# Reading a minibinder's interface with a methyltransferase

The starting design is an 84-residue minibinder that rests its first and fourth helices against the target, a class I SAM-dependent methyltransferase, or possibly one domain of it. All structures and binding outcomes here are computed estimates, and none has been measured.

Target sequence: MTSAATTYATWHKEPQGDAAMAESHSPYWRHFIETVPERDFSSKTVLDFGCNRGGFLRLLYAMRPFRRGVGIDIASESVAAAVEAVGNMPLQFHVTTDLLPFADSFDVAFSYEVIYLLPELKEHAEGMFRAMRDGGVYYAVTGCHNEMPLWPKWLELIGNNSNAPMQDRSPQDYIEAFTTAGFDVSVRRFGYDGFVRATKDRKYYPSILDALSYPAEYKLLFRLEKRI

Starting design: SPLRHLLSKFLTADQVDEYMDALDEAIRAGDLDRIRDLHRAAVRAADRFAKDEDDKRFNKRMFKVSIAQRLKEVGGISDYDFLL

Co-folded model of the target and the binder:
């Protein structure tokens, strides 16, 4: 779900309410934000692609107050929840994944465990390239790729679910799609080194070492820069 | 509704209700000229609060996206080029 609330291929129904969602994903979202090198967002317009209930954008605002934020997602119920939670924050949400209306709009963009679900990765990459302002940077995180050790198991688990087919992509496939779209691409490990819950879902993480290794070693963070 | 939320940043609650009613009526009637006029009115309301041209451009774009979404939801209309 998340994407925000978790768009993992692995989640079931997402937790209810903002507090539950924040608790379940906040350590990983916080790590994502702490890893991003830009510190001053006060003049930035930001995008969360796959924003779900808006939790990531609210956490981002609390940590790195930005000028404006936009969240987009196809799940109308999630977007409605995001709107309800916005308060006085400079956030706007839309039920869409179409990037065409947002040409040259964003200084910084994010997606957290969303891009592995997109059947048209090249179109996403092209749309995001157009949506970024010159000098803008898009940060995308996913561990759902075919070089992750649990990939064969996750394909079986998800392959039995006709509603959520995973795309069979390597890290190089992601790099190629974004490079072809025009981005200057850098990659690092997501590198999460905090605590994981000992009762993590064993269906998707057969051992505690799998649960530790995935966000540290196999989840990737792409830095996608639209050079001036 | 994302459009209702966006309007509420610039209009009173009563004005938002009137706007939404007028827009939905225009959509159901297929009255593209009226829809375009409503889009321009929303943009003008937002321009009163804009700090600079970047705010004006951003708000105009957000209304285009929000109204396009409403066109699809209420009228099944996917072509929004007429809002240019």

In the binder's first helix, His5 lies against target Val83 and Val86, while Leu6 and Lys9 reach target Gln92 and Leu91. Binder Asp52, Asp54 and Asp55 face a basic patch formed by target Arg67, Arg68 and Arg133. The fourth helix then runs across the target's strands toward the loop holding Pro101 and Phe102.

Each variant is made from, and compared with, the best design so far, called the working design.

## The edges of the site

Is predicted binding enhanced by the variant with L6A and D52M? No, it is greatly diminished. No reliable pose emerges. The edits shorten the side chain resting on target Gln92 and remove the charge paired with target Arg67, and either loss could matter.

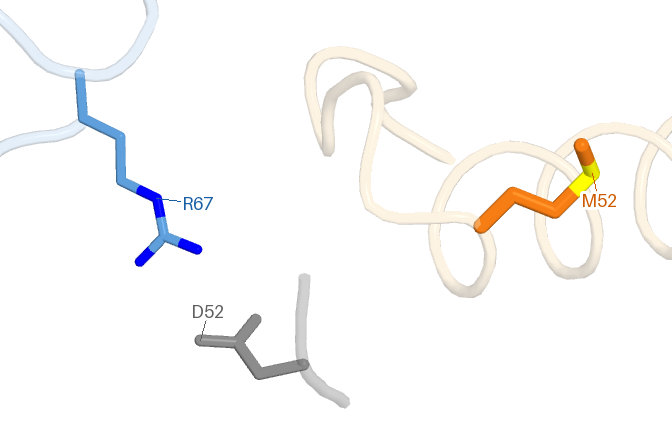
D52M near target Arg67, laid onto the earlier design's pose, with the old side chain gray, the new one orange and target residues blue. These views use one predicted model apiece and draw its polar contacts as dashes; only those that persist from model to model count as bonds in the text.

How would binding shift if the binder took on R61I? It is predicted to strengthen. Binder Arg61 touches target Pro101 and hydrogen-bonds to Ser105 and the Ala103 backbone. Isoleucine trades these contacts for packing against target Phe102, while binder Arg57 takes over the bond to Ala103. A compact hydrophobic group probably suits the aromatic ring better. R61I joins the working design.

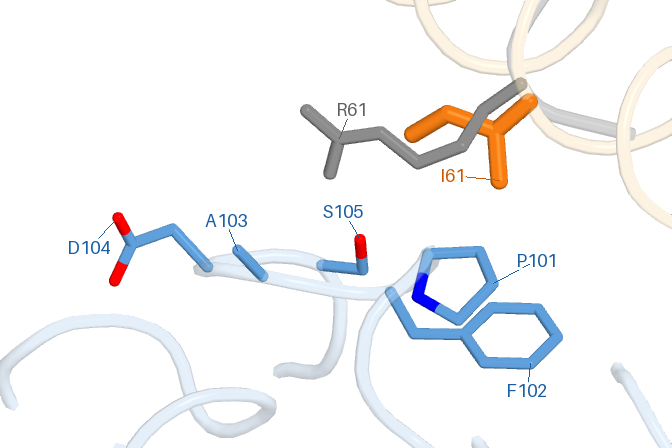
R61I beside the target loop from Pro101 to Ser105.

## The middle of the fourth helix

If R57L and M62R were made, would binding suffer? Yes, badly, in the prediction. No dependable pose is found. Leucine cannot make binder Arg57's hydrogen bonds to the backbone of target Ala103 and Asp104. Arginine also brings bulk and charge to the spot where binder Met62 meets target Val70, Gln92, His94 and Phe102.

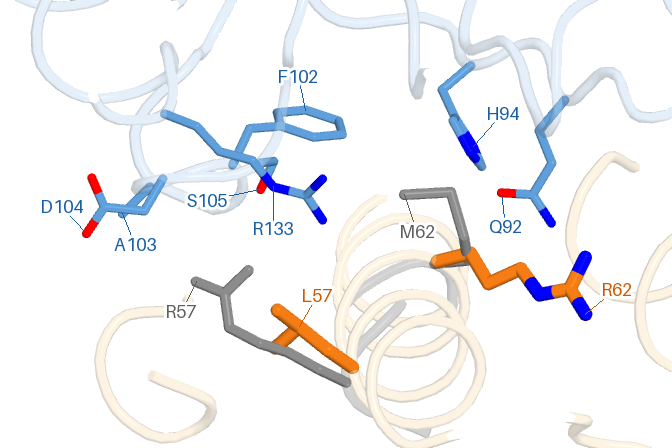
M62R and R57L with target Gln92, His94, Phe102, Ala103, Asp104 and Arg133.

Does the variant with D54Q and M62L enhance modelled binding? No, it diminishes it. Binder Asp54 forms salt bridges with target Arg67, Arg68 and Arg133, whereas neutral glutamine only grazes the latter two. Binder Leu62 keeps Gln92 but loses methionine's other target partners, including His94. Both edits could contribute.

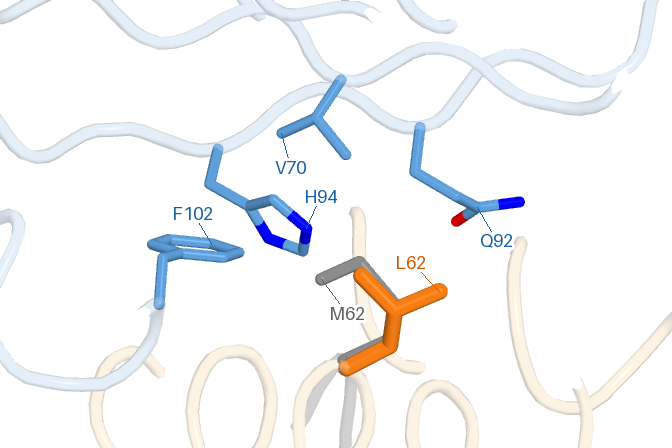
M62L with target Val70, Gln92, His94 and Phe102.

How would binding shift with V65A and S66E? The model suggests it would weaken. Binder Ala65 still touches target Pro101 and Phe102 but no longer His94. Binder Glu66 keeps serine's hydrogen bond to His94 and also leans on it, while binder Gln69 stops packing against target Val95. These contacts leave the cause unclear.

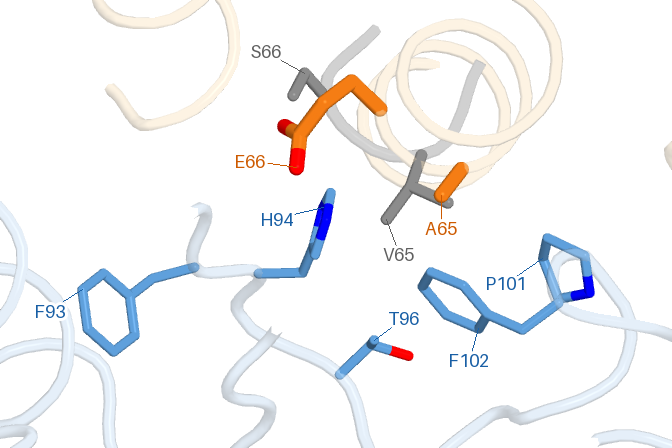
V65A and S66E near target His94, Pro101 and Phe102.

If V65A alone were made, would binding suffer? No, it is expected to hold steady. Alanine loses target Pro101 but keeps His94 and Phe102. The previous decline therefore probably involves S66E, alone or in combination. The working design keeps Val65.

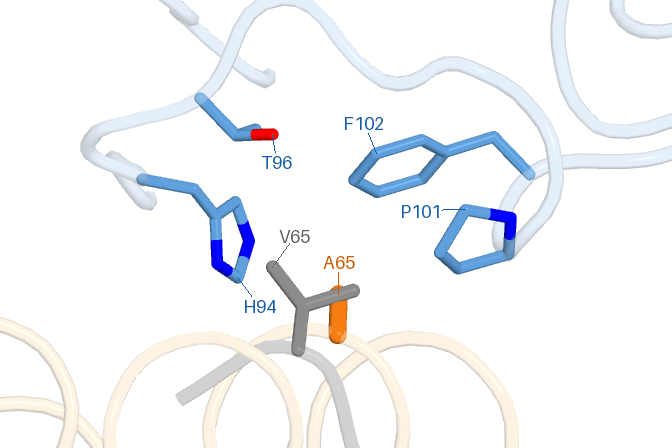
V65A with target His94, Thr96, Pro101 and Phe102.

## The first helix

Is predicted binding enhanced by the K9Q variant? No, it is essentially unaltered. Binder Lys9 hydrogen-bonds to the backbone of target Leu91, while glutamine just brushes target Gln92. That bond appears dispensable, though the edit is not carried forward.

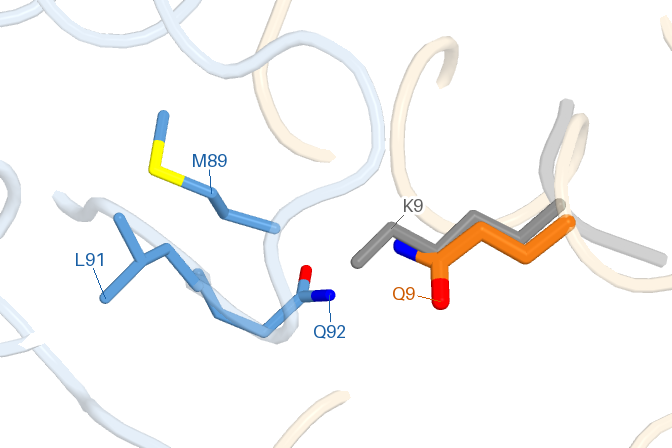
K9Q near target Met89, Leu91 and Gln92.

## The arginine patch and the strand beside it

How would binding shift if the binder took on D52W and D54Q? It is predicted to weaken sharply. Both positions lose their salt bridges: binder Trp52 hardly reaches target Arg67, and Gln54 only skims target Arg68 and Arg133. Removing two negative charges from opposite a basic patch is a plausible cause.

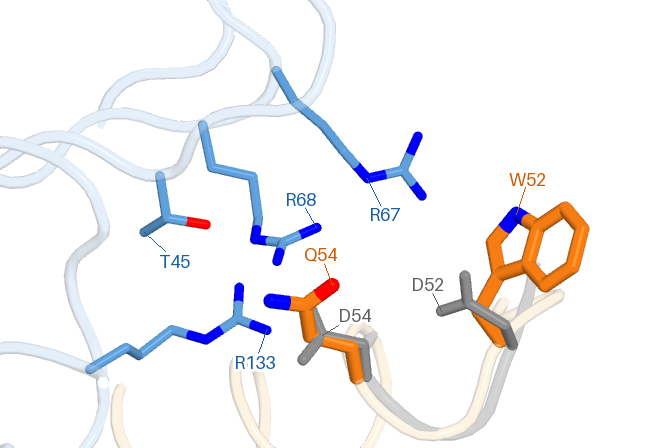
D54Q and D52W facing target Arg67, Arg68 and Arg133.

If D54N and F58W were made, would binding suffer? Yes, the computed loss is large. Binder Asn54 hydrogen-bonds to target Arg67 and Arg68 but offers no charge. Binder Trp58 keeps phenylalanine's contacts with target Arg68 and Val70, loses Gln92, and adds Thr45 and Phe106. The lost charge is a likely culprit, but the larger ring is not tested separately.

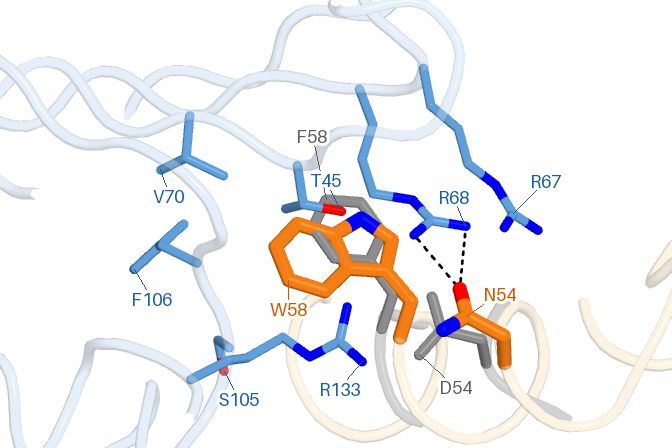
F58W and D54N with target Thr45, Arg67, Arg68, Val70, Phe106 and Arg133.

Does the F58L variant enhance modelled binding? No, it diminishes it. Binder Phe58 spans target Arg68, Val70 and Gln92, but leucine reaches only Arg68, and binder Asp54 loses its salt bridge to that arginine. A broad, flat ring seems to cover this surface better.

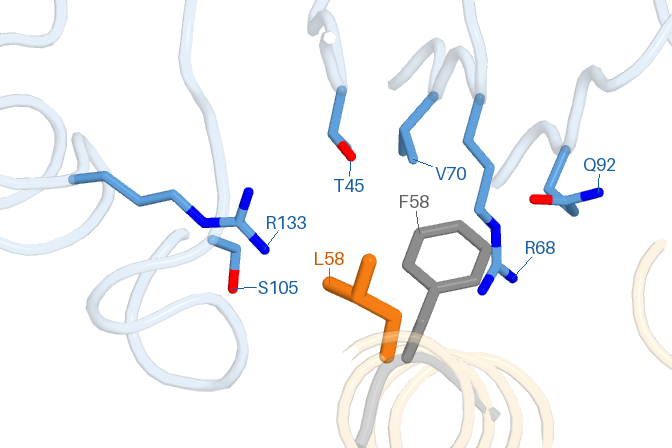
F58L with target Thr45, Arg68, Val70 and Gln92.

How would binding shift with D54P? It is expected to weaken greatly. All of binder Asp54's salt bridges vanish, leaving a faint touch on target Arg68. Proline may also disturb the helix, but every variant that neutralizes this position fares worse, which points to the charge.

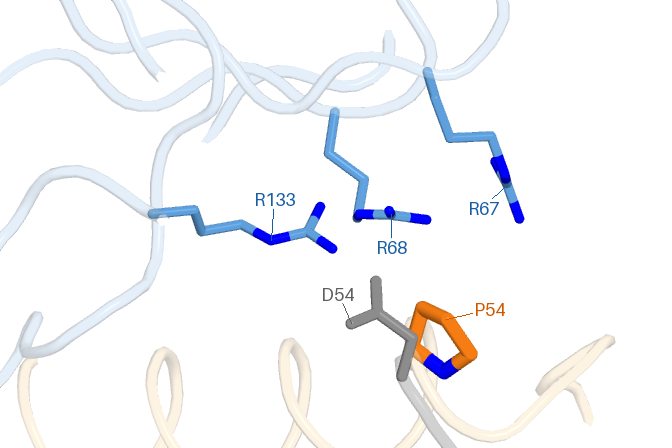
D54P facing target Arg67, Arg68 and Arg133.

## Around target His94 and Phe102

If R57K and M62N were made, would binding suffer? No, the prediction is that it would improve. Binder Lys57 preserves arginine's bonds to the backbone of target Ala103 and Asp104. Binder Asn62 gives up target Val70 and Phe102, stays against Gln92 and His94, and adds a hydrogen bond to His94. Binder Phe58 trades target Val70 and Gln92 for Ser105 and Phe106. The new bond may help, though neither edit is isolated. Both enter the working design.

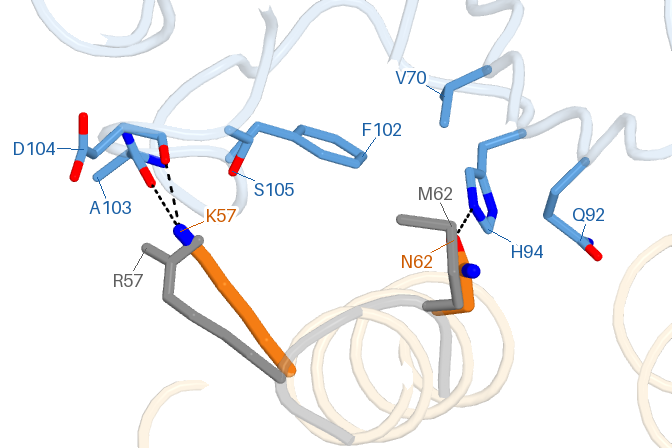
M62N and R57K with target Gln92, His94, Phe102, Ala103 and Asp104.

Is predicted binding enhanced by the variant with G30R and I61N? No, it is diminished. Binder position 30, in a loop, has no lasting target contact before or after. Binder Ile61 packs against target Pro101 and Phe102, while asparagine keeps Phe102 and hydrogen-bonds to the Pro101 backbone. Binder Asp54 also loses its salt bridge to target Arg67. The edit at the interface is the likelier cause.

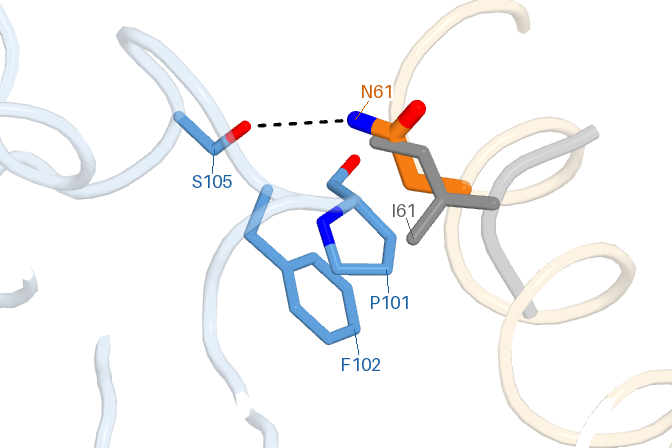
I61N with target Pro101, Phe102 and Ser105.

How would binding shift if the binder took on K9Q and I61N? It would weaken, according to the model. Binder Gln9 again drops the bond to target Leu91. Binder Asn61 touches target Pro101 and Phe102 and bonds to the Pro101 backbone, but binder Asp52 and Asp54 both let go of target Arg67. Since K9Q alone was neutral earlier, a polar residue at 61 looks like the problem.

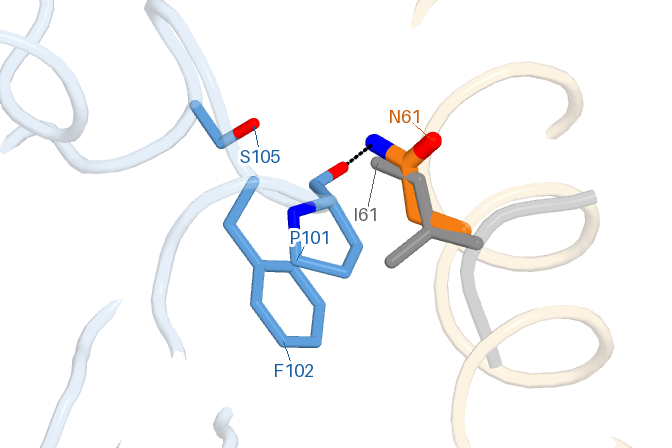
I61N in this variant, beside target Pro101, Phe102 and Ser105.

If N62Q and V65A were made, would binding suffer? Yes, it is predicted to suffer heavily. Binder Gln62 still hydrogen-bonds to target His94 but stops packing against it, and Ala65 loses target Pro101. Binder Phe58 leaves target Ser105 and Phe106. V65A was tolerated beside Met62, so the longer amide, or the pairing, probably spoils the fit.

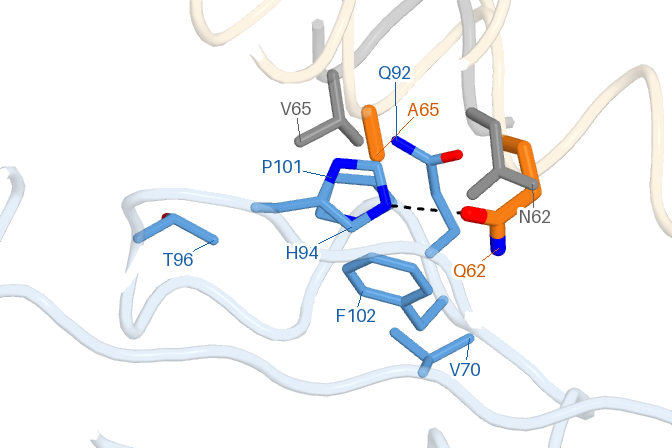
V65A and N62Q with target Gln92, His94, Pro101 and Phe102.

Does the variant with S66A and Q69N enhance computed binding? No, it leaves it about the same. Binder Ser66 now only grazes the target, and alanine does likewise at His94. Binder Asn69 swaps glutamine's packing on target Val95 for a hydrogen bond to its backbone. Neither edit is kept.

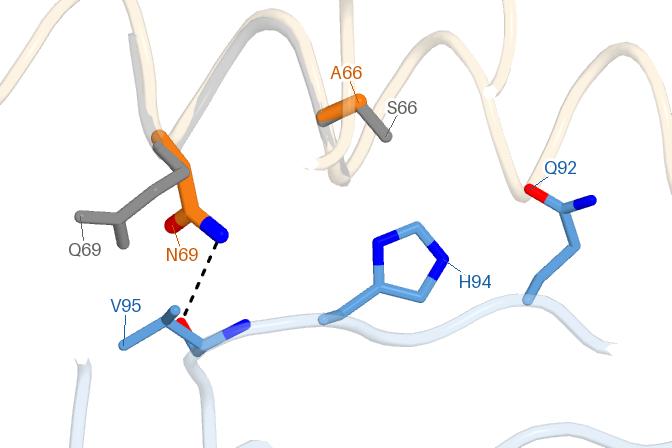
Q69N and S66A near target Gln92, His94 and Val95.

## Around target Arg68

How would binding shift with D55P and F58I? A steep weakening is predicted. The variant finds no convincing pose. Proline removes binder Asp55's salt bridges to target Arg67 and Arg68 and may bend the helix. Isoleucine replaces the ring lying against target Thr45, Arg68, Ser105 and Phe106. Their effects cannot be separated.

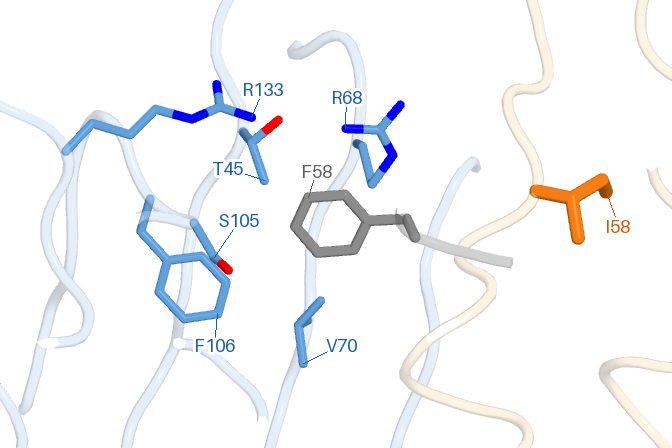
F58I laid onto the earlier design's pose, with target Thr45, Arg68, Ser105 and Phe106.

## What this target wants from a binder

The best design overall carries R57K, R61I and M62N. It is predicted to bind better than the starting design, with a confidently modelled interface.

Final design: SPLRHLLSKFLTADQVDEYMDALDEAIRAGDLDRIRDLHRAAVRAADRFAKDEDDKKFNKINFKVSIAQRLKEVGGISDYDFLL

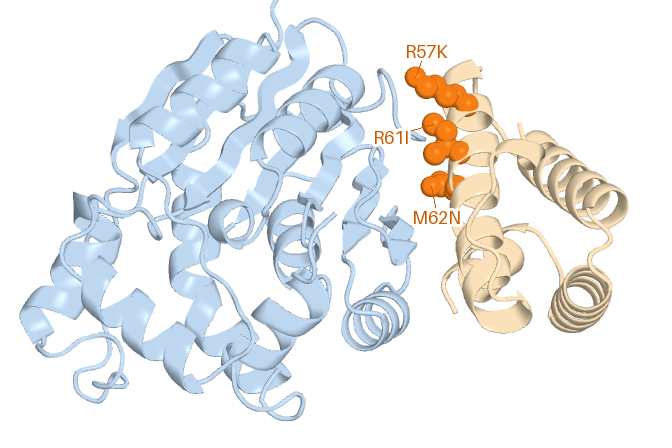
The whole final complex, with the target pale blue, the binder pale orange and the side chains that differ from the start as orange spheres.

The predictions favor negative charge opposite target Arg67, Arg68 and Arg133. The evidence is strongest for binder Asp54, since Asp52 and Asp55 change only alongside other edits. They also favor phenylalanine at binder position 58 and hydrophobic isoleucine at 61, against target Pro101 and Phe102. A short amide at binder position 62, both touching and bonding to target His94, does well together with Lys57, which reaches the target loop's backbone.

Binder positions 9, 65, 66 and 69 tolerate modest edits in the models, although both variants pairing Ala65 with another edit fare worse. The predictions argue against neutralizing the aspartates, placing proline at 54 or 55, replacing Phe58 with an aliphatic side chain, or putting asparagine at 61. With less certainty, they also disfavor leucine, glutamine or arginine at 62 and glutamate at 66.